The target is a flavin reductase like domain-containing protein: MFYRPEDGHGLPHNPFNAIITPRPIGWISTRAADGTNNLAPYSFFNGAAYFPPQVMFSTTGSKPDQDNTKDTVANIEATGVFCVNIVEYAMRDAMNATSQTLPREVDEFAHAGLTPVECETIACARIAGAPAALECKLTQIVTLPGESNRVVFGEVTGIHMRDECLKDGIFDVTTYQPLARLGYRDYSVVRDLFTLARPDD

The starting antibody Fv, numbered sequentially along each chain: VH: EVQLVQSGAEVKKPGASVKVSCKASGYTDTVQFLHWVRQAPGQGLEWIGGISLSKGKAVYRRKFQGRVTMTADTSTSTVYMELSSLRSEDTAVYYCARLIYPLDDDVWGQGTLVTVSS VL: DVQVTQSPSSLSASVGDRVTITCRSSQSSSKRKYGYQFSWYLHKPGKAPQLLIYEASKRASGVPDRFSGSGSGTDFTLTISSLQPEDFATYYCMQFYLAKRTFGQGTKVEIK

Every structure and binding outcome here is a computed prediction, with no measurement behind it.

## Round 1: Heavy-chain V31→E

Heavy-chain V31 only grazes target E77. Predicted binding after V31→E is much weaker, so the starting design remains the baseline. No reliable pose emerges, though a new negative charge near E77 may be unfavorable in this setting.

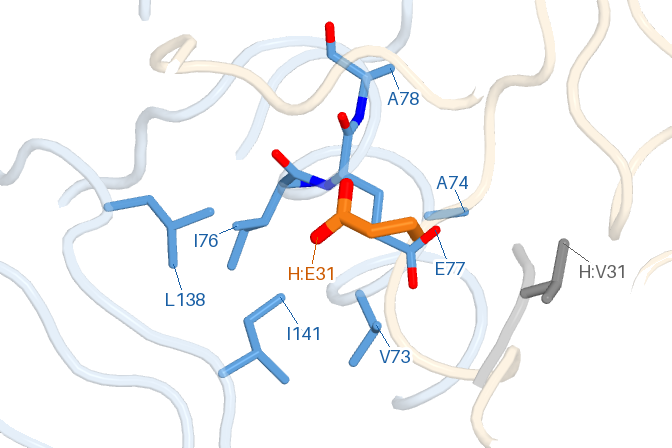
Heavy-chain V31→E overlaid on the earlier pose near target E77, with the old side chain gray, the new one orange and target residues blue. Each close-up shows one of several predicted models, with close polar atoms joined by dashes; the description keeps to bonds found in a majority of the models.

## Round 2: Heavy-chain V31→E and S54→G

The same mutation is paired with S54→G, removing a serine that touches target K70 and hydrogen-bonds to D71. Basically, the pair pushes predicted binding sharply downward and is dropped. Without a dependable pose, the glycine's role is unclear.

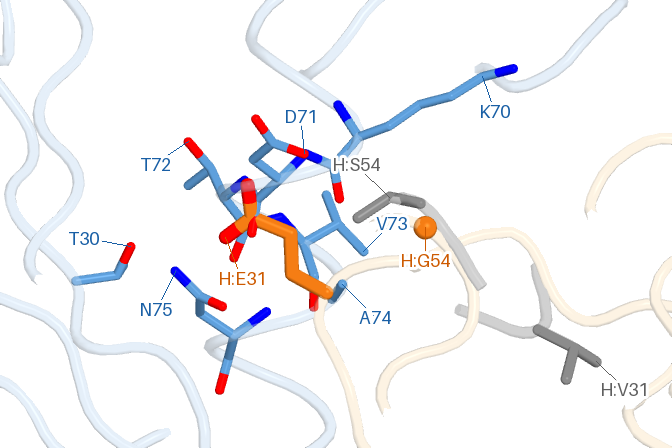
Heavy-chain V31→E and S54→G overlaid on the earlier pose near target K70, D71 and V73.

## Round 3: Heavy-chain Y101→P and P102→T

In CDR-H3, Y101 brushes target G80 and P102 brushes target L138. Predicted affinity following these mutations increases greatly over the baseline, and both are kept.

P101 rests against target A78, T79 and G80, while T102 touches G80 and hydrogen-bonds to the L138 backbone. Light-chain R32 also gains a salt bridge to target E118. Moving the proline probably fits the loop to this surface, though neither mutation is tested alone.

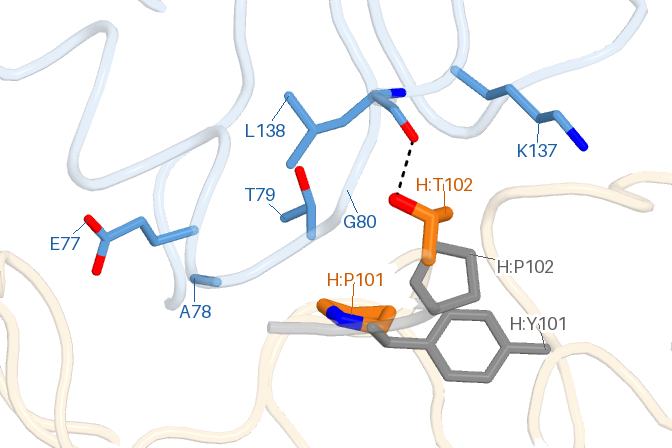
Heavy-chain Y101→P and P102→T beside target A78, T79, G80 and L138.

## Round 4: Heavy-chain P101→Y, light-chain K33→A

P101 lies against target A78 through G80, while K33 hardly reaches target T121. Modelled binding after the two mutations is much weaker, and the baseline stands. No trustworthy pose results. Losing the proline's fit is a plausible cause, but K33→A may contribute.

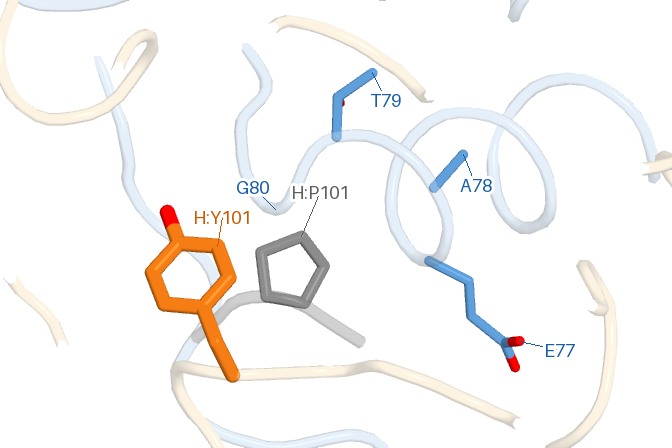
Heavy-chain P101→Y beside target A78, T79 and G80.

## Round 5: Heavy-chain K55→H, R98→K and P101→N

K55 forms a salt bridge with target D71 and hydrogen-bonds to R104. R98 pairs with target E77, and P101 covers target A78 through G80. Basically, this trio drives computed binding far downward and is discarded.

H55 still touches D71 and R104 but loses the polar bonds, K98 only skims E77, and N101 has no lasting contact. These losses probably add up.

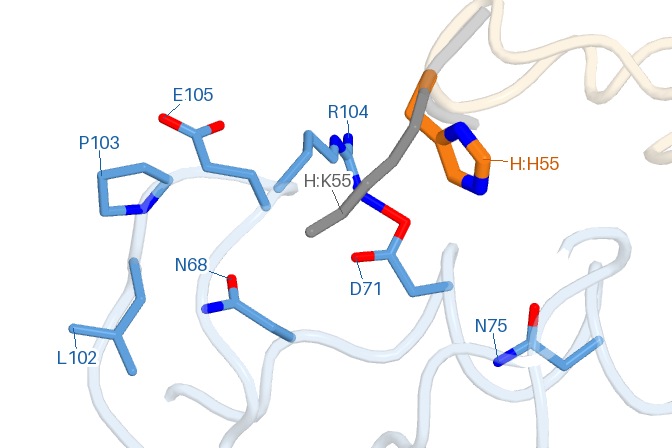
Heavy-chain K55→H near target D71 and R104.

## Round 6: Heavy-chain L99→G

L99 makes only glancing contact with target E77. Predicted affinity following L99→G falls far below the baseline, so leucine stays.

Glycine grazes E77 too, but elsewhere hydrogen bonds to the backbones of target R104 and C119 disappear, as does the contact of light-chain L98 with target T79. The leucine may support the loop's shape, which flexible glycine would loosen.

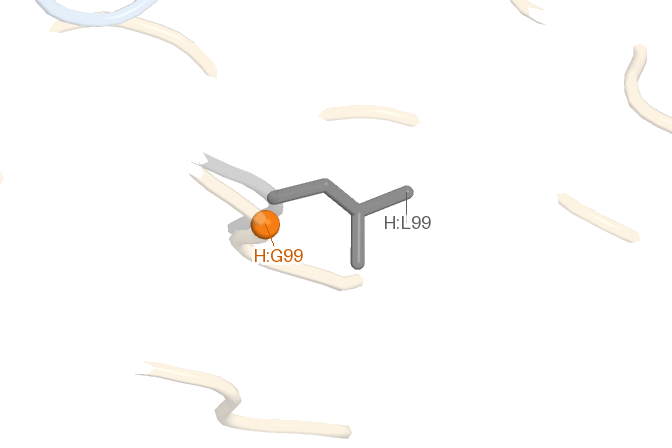
Heavy-chain L99→G, with no target residue near enough to draw.

## Round 7: Heavy-chain V31→E

V31 still just brushes target E77, now in a baseline carrying heavy-chain P101 and T102. Predicted binding after V31→E is stronger, and the mutation is kept.

The pose shifts. E31 lies against target K70 and V73 and makes hydrogen bonds with S62, V73, A74 and R150. Heavy-chain D29 gains a salt bridge to target R150, and heavy-chain S52 a hydrogen bond to target D71. Only CDR-H3 differs from round 1, so that loop apparently permits a pose in which glutamate finds partners.

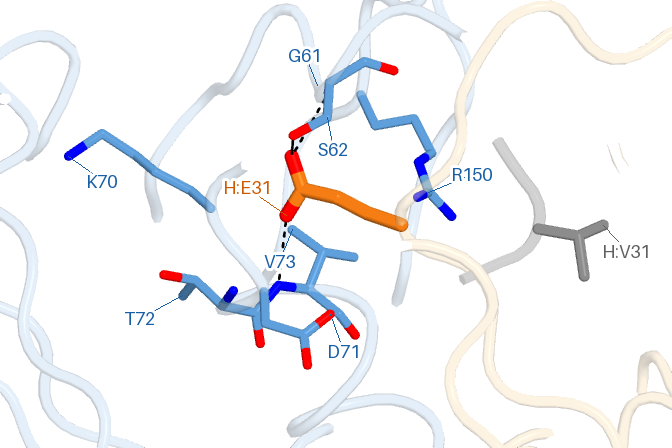
Heavy-chain V31→E near target S62, K70, V73 and R150, with the old binder overlaid on the new pose.

## Round 8: Heavy-chain S54→G

S54 hydrogen-bonds to target D71. Basically, S54→G sends predicted binding steeply downward, leaving the baseline unchanged. There is no reliable pose to inspect, but this version of the binder may depend on the serine's bond or its stiffer backbone.

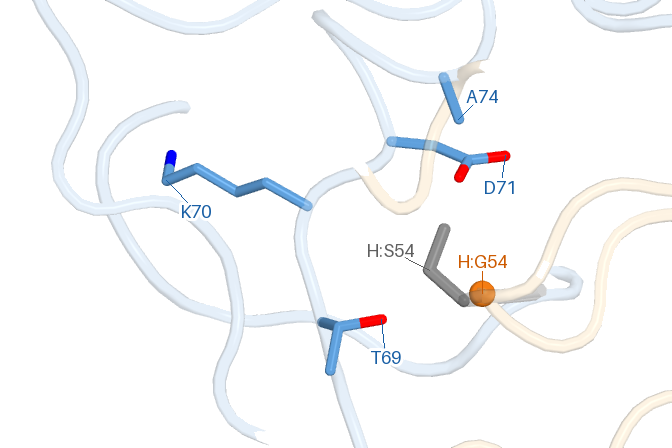
Heavy-chain S54→G overlaid on the earlier pose near target K70 and D71.

## Round 9: Heavy-chain Q32→S, S54→G and D105→N

Q32 lightly touches target A74, E77 and R150. S54 bonds to target D71, and D105 has no persistent target contact. Computed affinity following the three mutations increases over the baseline, and all carry forward.

S32 hydrogen-bonds to E77, G54 skims target T69 and D71, and N105 remains unengaged. Heavy-chain F33 now reaches A74, and the heavy-chain K55 backbone bonds to D71. These gains may offset the loss of S54, so the glycine could be merely tolerated.

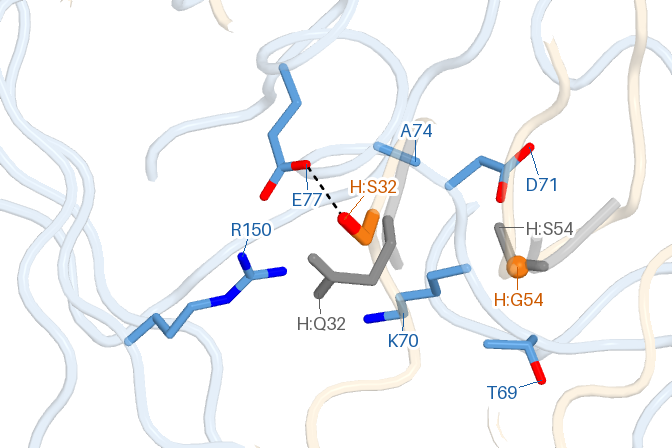
Heavy-chain Q32→S and S54→G near target D71, A74 and E77.

## Round 10: Heavy-chain E31→K and L99→F, light-chain Y34→W

E31 engages target K70, V73 and R150, and L99 grazes target E77. Y34 sits against target T121, K137 and T157. Expected binding after these mutations is much weaker, and none is kept.

K31 trades K70 and R150 for target T59, A74 and S148. F99 still grazes E77, and W34 retains most of the tyrosine's contacts. Charge reversal near two positive target residues is the likeliest cause, though the larger rings may matter too.

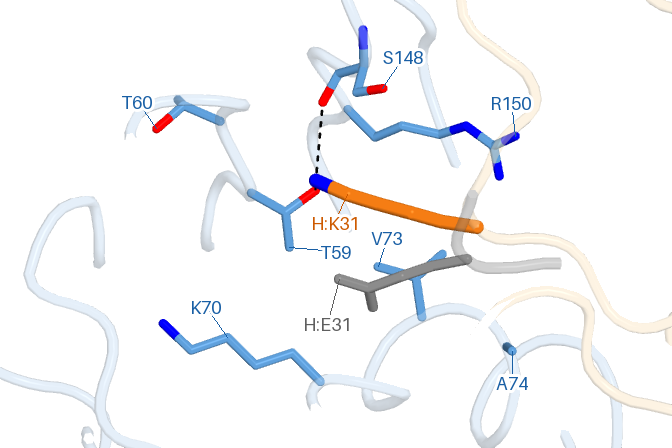
Heavy-chain E31→K among target T59, K70, V73 and R150.

## Round 11: Heavy-chain E31→I, light-chain G35→K

E31 touches target K70 and hydrogen-bonds to the V73 backbone, while G35 barely meets target T79 and V81. Basically, this pair pushes modelled binding downward, and the baseline holds.

In a shifted pose, I31 only brushes target E77 and R150, K35 finds no stable partner, and heavy-chain S52 and K55 lose hydrogen bonds to target D71. Isoleucine's side chain cannot accept hydrogen bonds, which may explain part of the decline.

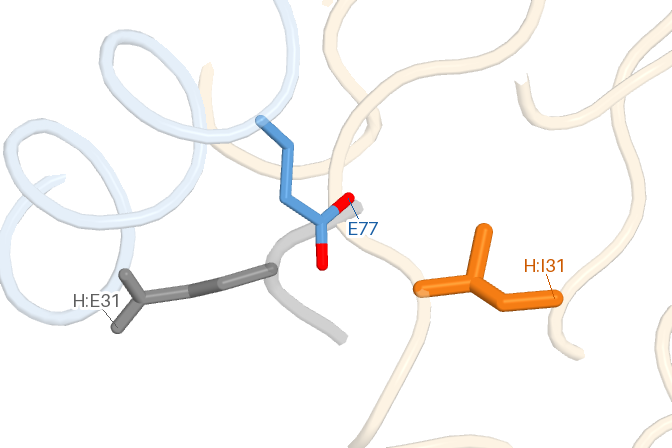
Heavy-chain E31→I near target E77, with the old binder overlaid on the new pose.

## Round 12: Light-chain R32→Y

In the current baseline, R32 only skims target T121. Predicted affinity following R32→Y is roughly maintained, and the baseline keeps its arginine. The tyrosine hydrogen-bonds to target E118 and lies against T121, I122 and A123. The contacts do not explain why this brings no clear gain.

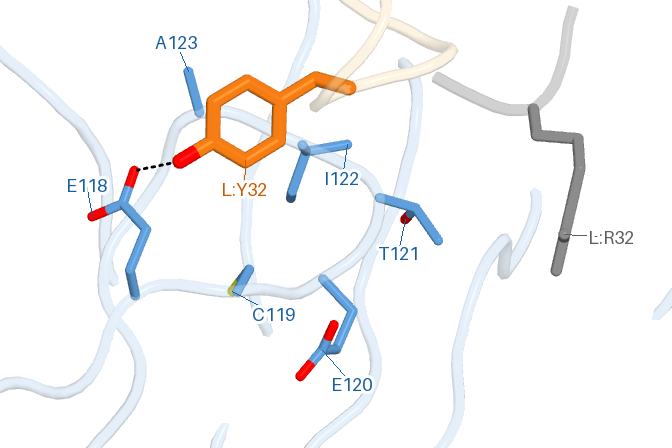
Light-chain R32→Y near target E118, T121 and I122, with the old binder overlaid on the new pose.

## Round 13: Heavy-chain S52→R, light-chain Y97→L

S52 hydrogen-bonds to target D71, and Y97 rests on target A123. Predicted binding after these mutations is much weaker, so both are dropped.

R52 forms a salt bridge with D71, but L97 lets go of A123, and heavy-chain E31, F33 and K55 each lose a contact. The bulky arginine may displace its neighbors, and the missing aromatic ring may add to the cost.

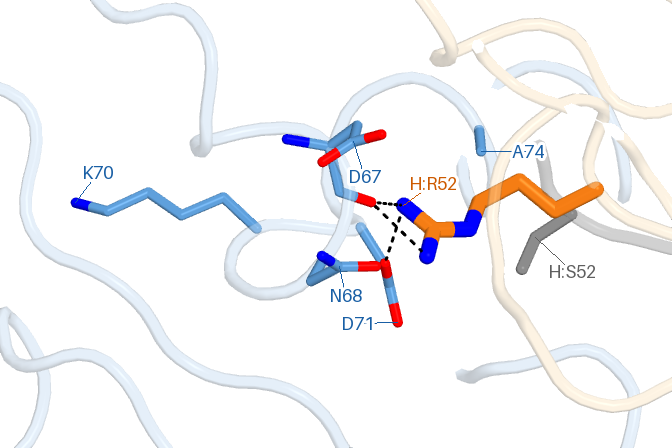
Heavy-chain S52→R beside target D71 and A74.

## Round 14: Heavy-chain S32→Q and T102→P

S32 hydrogen-bonds to target E77, and T102 to the backbone of target L138. Basically, restoring both starting residues pushes predicted binding far downward, and the baseline stays. No dependable pose emerges. Losing the two hydroxyl groups is a plausible reason, though their effects cannot be separated.

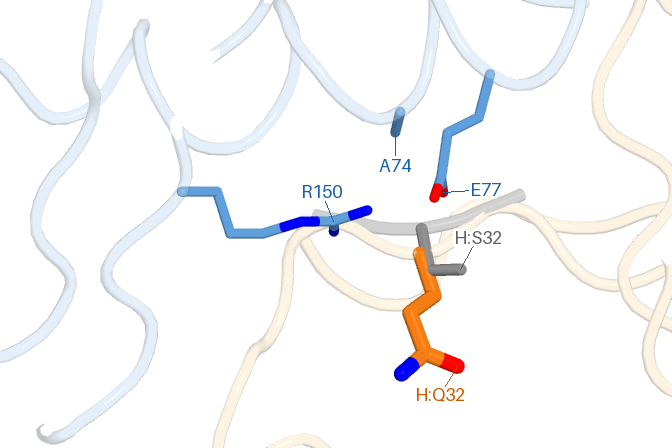
Heavy-chain S32→Q near target A74, E77 and R150.

## What this target wants

The best design comes from round 9 and is predicted to bind far better than the start. It carries heavy-chain V31→E, Q32→S, S54→G, Y101→P, P102→T and D105→N.

Its sequence is: VH: EVQLVQSGAEVKKPGASVKVSCKASGYTDTESFLHWVRQAPGQGLEWIGGISLGKGKAVYRRKFQGRVTMTADTSTSTVYMELSSLRSEDTAVYYCARLIPTLDNDVWGQGTLVTVSS VL: DVQVTQSPSSLSASVGDRVTITCRSSQSSSKRKYGYQFSWYLHKPGKAPQLLIYEASKRASGVPDRFSGSGSGTDFTLTISSLQPEDFATYYCMQFYLAKRTFGQGTKVEIK

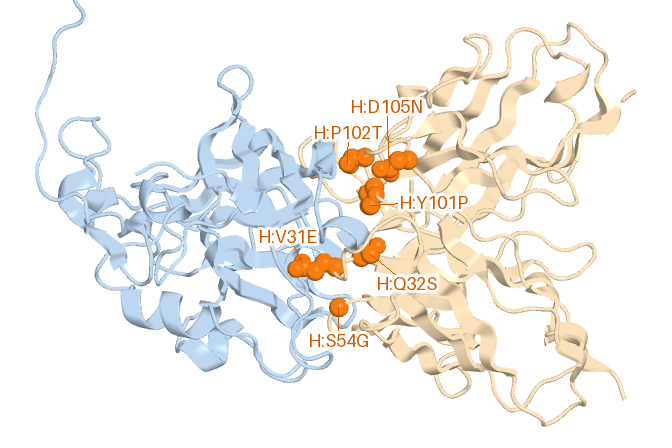
The final complex, with the target pale blue, the binder pale orange and mutated side chains as orange spheres.

The predictions favor a CDR-H3 that follows the target's surface: heavy-chain P101 against target A78 through G80, a T102 hydroxyl at the backbone of target L138, and hydrophobic L103 alongside. With that loop in place, they prefer glutamate at heavy-chain position 31, near target K70 and R150.

They also favor polar partners for the target's acids. Target E77 pairs with heavy-chain S32 and R98, target D71 with heavy-chain S52 and K55, and target D34 with heavy-chain K57. Aromatic rings supply packing, with heavy-chain F33 on target A33, A74 and A78, and light-chain Y34 and Y97 on target T121 and A123, respectively.

On the heavy chain, the predictions argue against glycine at 99, and against glycine at 54 on its own. Less certainly, since they come with other mutations, lysine or isoleucine at 31, arginine at 52 and replacements for P101 are disfavored. Extra contacts need not improve predicted binding, and a rejected mutation can deserve another try once a loop has changed.